Interviewer: The target is thioredoxin: MSFQEPKNLSEFQALINQDKLVIVDFHATWCGPCKLIAPKLKNFAESYTDVVFAKVDVDEVPDVAGEYQVRAMPTIMYFKNGQKLDEVVGANVKSIEDKLKALTA

The starting nanobody is: QVQLQESGGGLVQAGGSLRLSCAASGYTSSLDERAWYRQAPGKEREFVAAISKGGSTKYADSVKGRFTISRDNAKNTVYLQMNSLKPEDTAVYYCAAIVIGPYRTVRYWGQGTQVTVSS

Co-folded model of the target and the binder:
């Protein structure tokens, strides 16, 4: 399962407008805690096959990071049908999966 | 929370110099890397210079040899000494500060200060 990597706000908005849960990892190359959760998110993508996984590097895609006011990394956001449903700020794998379970039940 | 305030911007002739300052306030004891970025009209924000907590520096190729970043940890202030300024250096300059914690990394931005270099 590969992560989607929208390259601008237009692509990002098209991605989150699906009638499927979309989970987005906002990260940065200089973010140590982001690296800690990356393998866990990959494992979740293999387990939750009906969920769309995406990642946004806040420096490569600053228009998306700015639109959603991302200042802390990692920030995990959950979307469906264009609407933000929830978020987890920080490398809290338990919280990330708890919300993933809640939003897919 | 950390607040950052830039100062020292202005209008300068090509070949001139300016010194920017960025004072940090709030919970400053956990500040790590401090940096300067800039954004010219119609362009993406770009990296200029950074200085680590330990004093190691990095520079964008376009400013290397002309700009010097430094920090005064006692004043929680970072400086950008800009020499040999060119019209291409015209931009809004933003300072940034990073707080690295065990669970997350937070980047704070200042409001920006305008630098205009006339030919």

How does it sit on the target?

Designer: All structures and outcomes here are a model's predictions, plausible but untested by experiment. Numbering each chain sequentially, the binder's CDR3 loop lies along target loops, with backbone hydrogen bonds from binder Y103, T105 and R107 to target A91, M73 and R71, respectively. Binder I98, T105 and R107 gather around the target's W30. T105 also touches target C31, V106 rests on target A72, and R107 forms a salt bridge with target D59.

Interviewer: What does T to Y at binder position 105 do?

Designer: Predicted binding is weaker. Threonine fits against target W30 and C31, whereas the tyrosine mutant has no reliable placement. The ring is probably too large for a spot where the backbones meet.

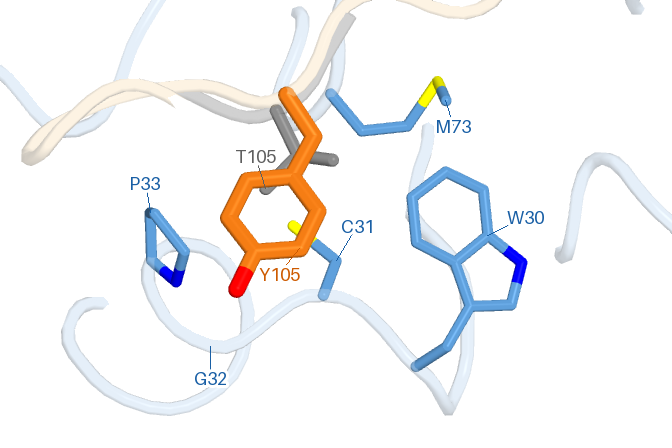
T to Y at 105 near target W30, C31 and M73, with the old side chain gray, the new orange and target residues blue. These views use one predicted model apiece and draw its polar contacts as dashes; the text goes by what most predictions agree on, which may be fewer bonds.

Interviewer: And T to I at 105 with R to E at 107?

Designer: Weaker predicted binding again, with no dependable pose. Glutamate would face target D59 with a like charge, and isoleucine may crowd target W30, but their effects can't be separated.

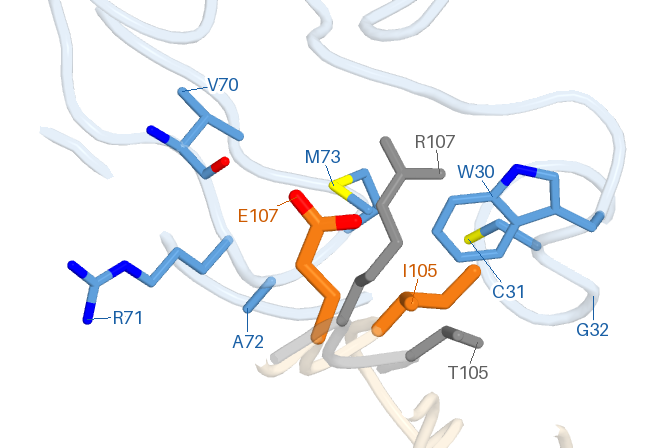
T to I at 105 and R to E at 107, overlaid on the parent's pose near target W30, C31 and R71.

Interviewer: What about Y to R at 103?

Designer: It weakens predicted binding, and the pose becomes uncertain. Tyrosine bonds to target A91 through its backbone, which arginine could also do, so the contacts don't explain this.

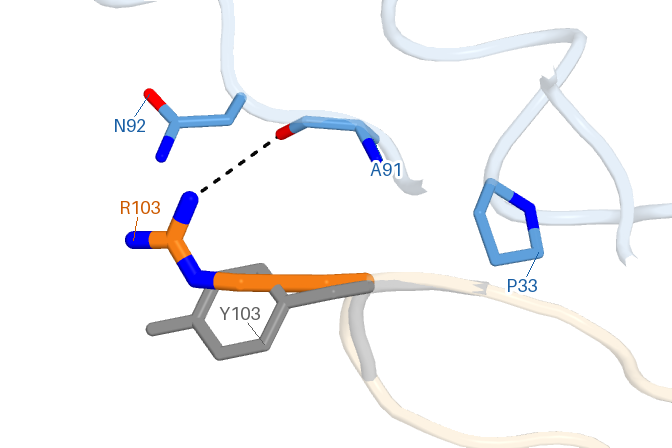
Y to R at 103, near target P33, A91 and N92.

Interviewer: T to A at 105?

Designer: Predicted binding is stronger, and this becomes the parent sequence. Alanine keeps the contacts with target W30 and C31 and the backbone bond to M73. A lone methyl may fit more easily, with no hydroxyl to bury.

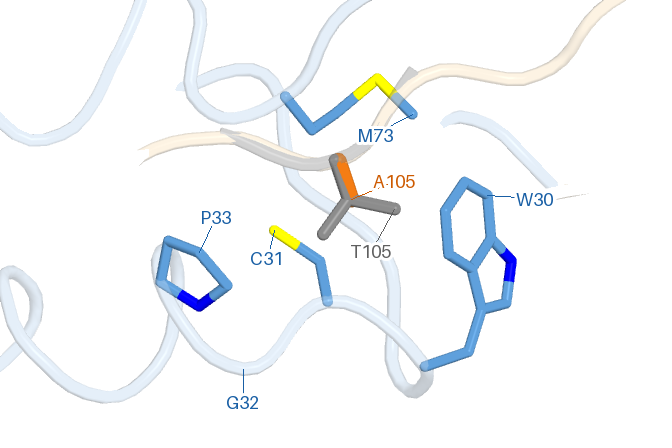
T to A at 105, near target W30, C31 and M73.

Interviewer: How does R to M at 107 fare?

Designer: It is predicted to bind more weakly. Methionine still lies against target W30 and keeps the backbone bond to R71, but the salt bridge goes, as does binder V106's contact with target A72. Binder Y37 gains a hydrogen bond to target D59 and binder E44 meets target D63, apparently without compensating.

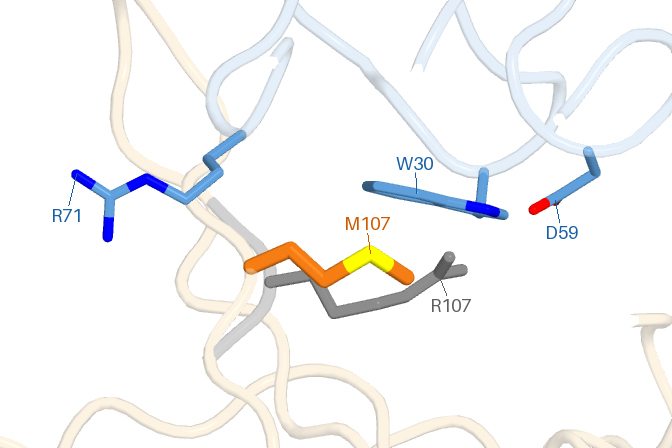
R to M at 107, near target W30, D59 and R71.

Interviewer: I to H at 98?

Designer: This strengthens predicted binding and is carried forward. Both residues touch target W30, though histidine's flat ring may suit the indole better. The binder's framework residue E44 also gains contact with target P62.

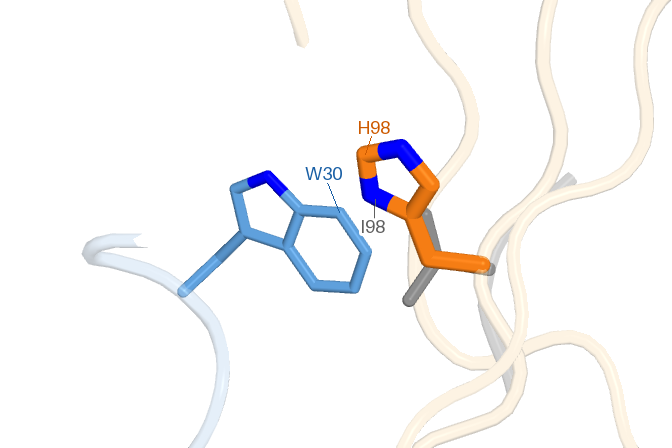
I to H at 98, beside target W30.

Interviewer: What happens with R to Y at 107?

Designer: Predicted binding is far weaker, and no trustworthy pose emerges. Tyrosine lacks the positive charge that pairs arginine with target D59, a likely cause.

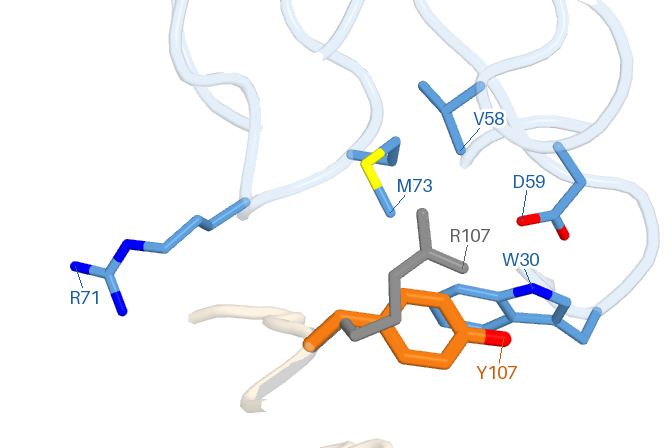
R to Y at 107, overlaid on the parent's pose near target W30, D59 and R71.

Interviewer: And R to W there?

Designer: Also far weaker in the prediction, with the placement unresolved. A rigid, neutral ring presumably can't copy arginine's reach past target W30 to D59.

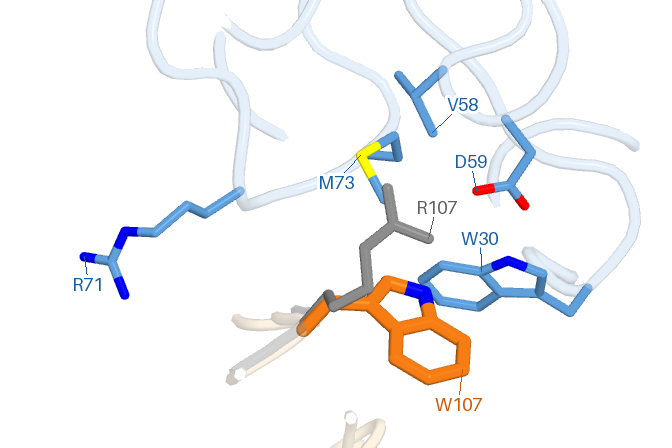
R to W at 107, overlaid on the parent's pose near target W30, D59 and R71.

Interviewer: Y to M at 103 together with R to E at 107?

Designer: Modelled binding is much weaker, without a credible pose. Reversing the charge beside target D59 is a plausible cause, though the mutation at 103, by target A91, may contribute.

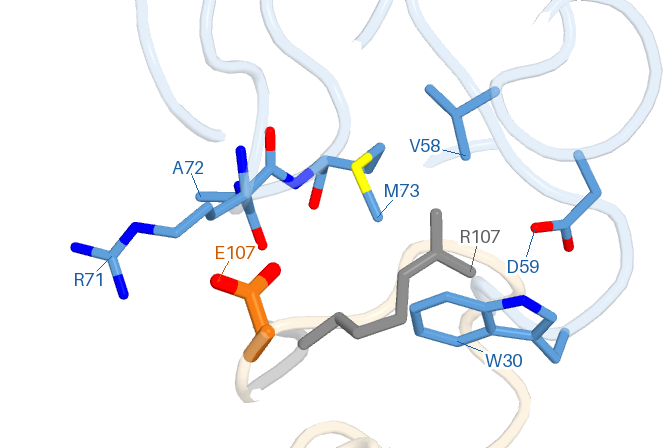
R to E at 107, overlaid on the parent's pose near target W30, D59 and R71.

Interviewer: A to Y at 105?

Designer: Expected binding is far weaker. Alanine nestles against target W30 and C31, while this mutant can't be placed with confidence. As before, there seems to be no room for tyrosine.

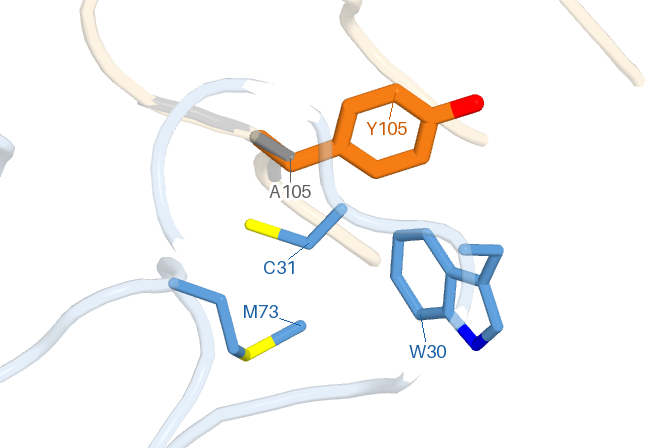
A to Y at 105, near target W30, C31 and M73.

Interviewer: What about R to I at 104?

Designer: Predicted binding gets stronger, so the mutation joins the parent sequence. Arginine only grazes target P33, M73, P74, V89 and G90, whereas isoleucine settles against A72, V89 and G90. That largely nonpolar patch probably prefers a compact hydrocarbon to a charge. Binder E44 also reaches target D63.

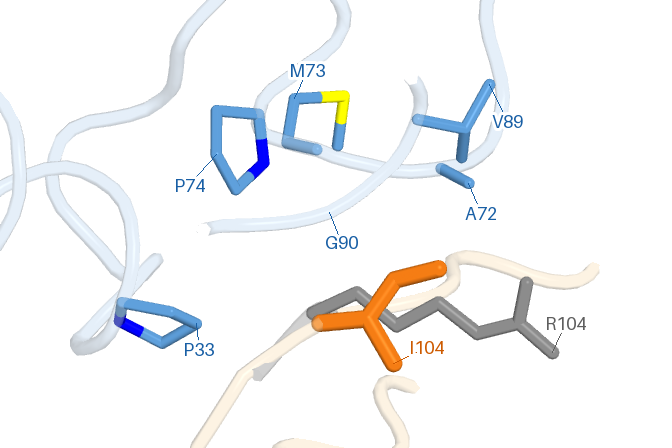
R to I at 104, near target A72, V89 and G90.

Interviewer: H to R at 98?

Designer: The mutant's predicted binding is weaker. Arginine still touches target W30, but binder E44 loses target P62 and D63, suggesting that the longer side chain shifts how the nanobody sits.

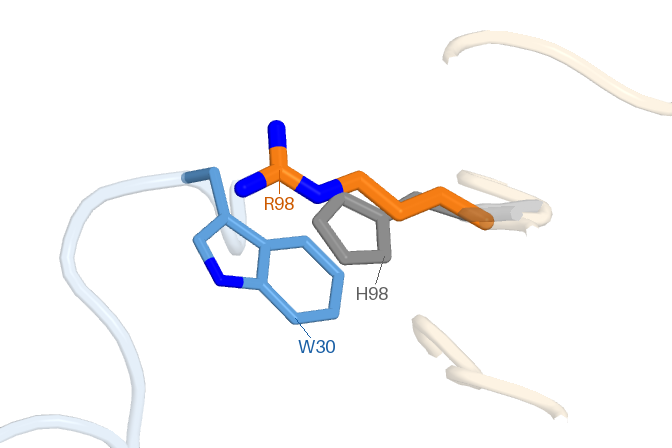
H to R at 98, beside target W30.

Interviewer: H to E at 98 with Y to D at 103?

Designer: Together they make predicted binding far weaker. The contact with target W30 and the backbone bond to A91 survive, but binder E44 again leaves target P62 and D63. Acids may be costly beside these nonpolar surfaces, though neither mutation is isolated.

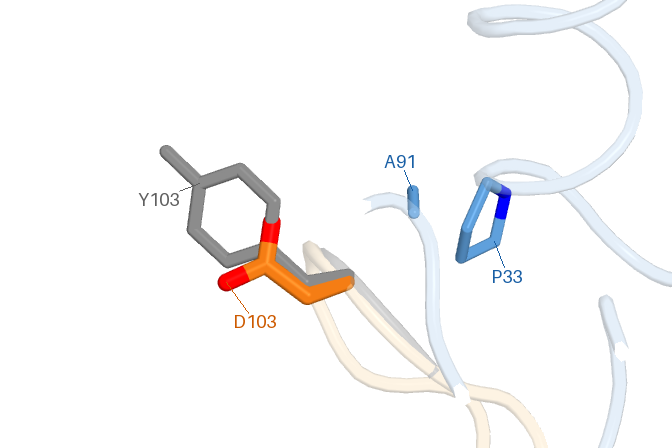
Y to D at 103, near target P33 and A91.

Interviewer: H back to I at 98, with R to H at 107?

Designer: Computed binding is much weaker. Isoleucine still meets target W30, but H107 keeps only the backbone bond to target R71, losing W30 and D59. Binder E44 and V106 also lose target P62 and A72, respectively. Both mutations may contribute.

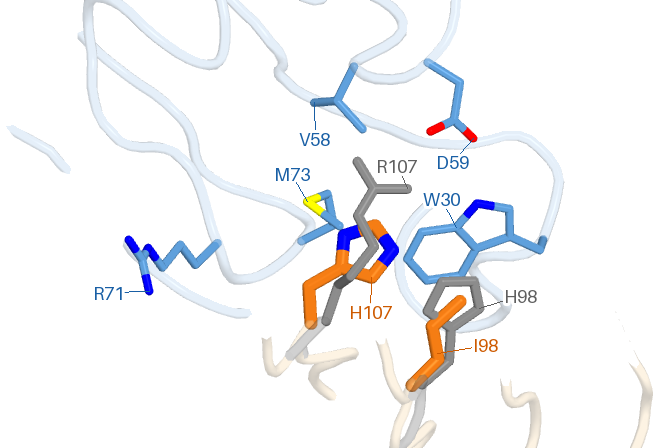
R to H at 107 and H to I at 98, near target W30, D59 and R71.

Interviewer: E to S at 33 and K to E at 58?

Designer: Predicted binding is far weaker. The binder's E33, in CDR1, only brushes target W30, and serine makes no lasting contact. Binder position 58, in CDR2, has none either way, so the contacts leave this drop unexplained.

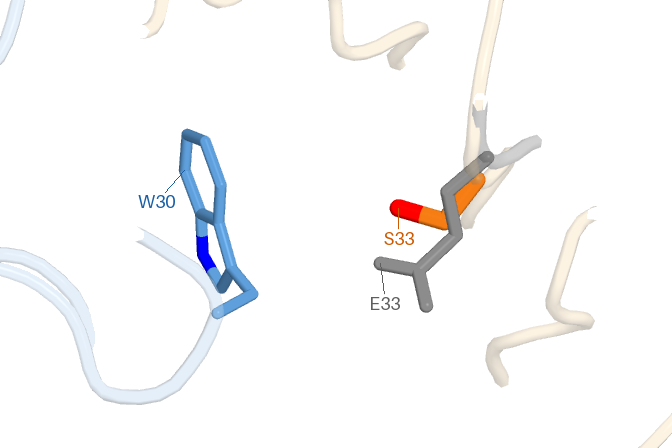
E to S at binder position 33, near target W30.

Interviewer: L to I at 31 and R to M at 34?

Designer: The pair gives stronger predicted binding and is kept. Neither CDR1 position steadily touches the target before or after. An indirect effect on loop shape is possible, but neither mutation can be credited alone.

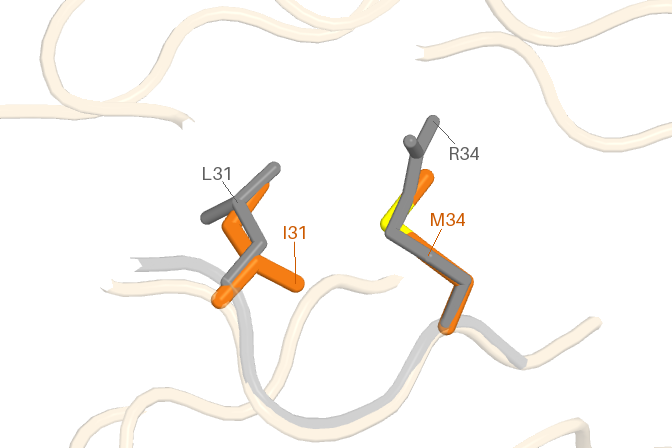
L to I at 31 and R to M at 34, with no target residue near enough to draw.

Interviewer: Which design comes out best overall?

Designer: The one carrying I31, M34, H98, I104 and A105: QVQLQESGGGLVQAGGSLRLSCAASGYTSSIDEMAWYRQAPGKEREFVAAISKGGSTKYADSVKGRFTISRDNAKNTVYLQMNSLKPEDTAVYYCAAHVIGPYIAVRYWGQGTQVTVSS

Its predicted binding is far stronger than the start's, and its interface is modelled with confidence. Binder I100 also lies against target W30, and framework W109 against target R71. Binder E44 touches target P62 and D63, although that brings like charges close.

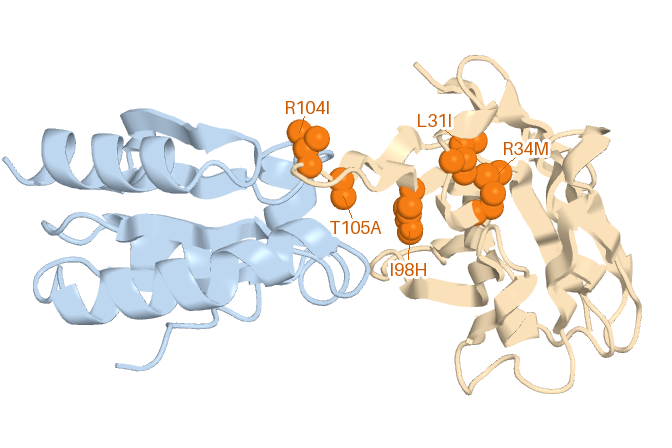
The whole final complex, with the target pale blue, the binder pale orange and side chains that differ from the start as orange spheres.

Interviewer: So what does this target want from a binder?

Designer: The predictions favor a CDR3 whose backbone pairs with target R71, M73 and A91 while its side chains surround target W30. On the binder, that means histidine at 98, a nonpolar isoleucine at 104, a small alanine at 105, and arginine at 107 to reach both target W30 and D59. They also favor keeping Y103, the E33 and K58 pair, and the I31 and M34 pair, for reasons the contacts don't reveal. They disfavor bulk at 105, arginine at 98 or 103, acids at 98 and 103 together, and every mutant here that gives up the salt bridge at 107.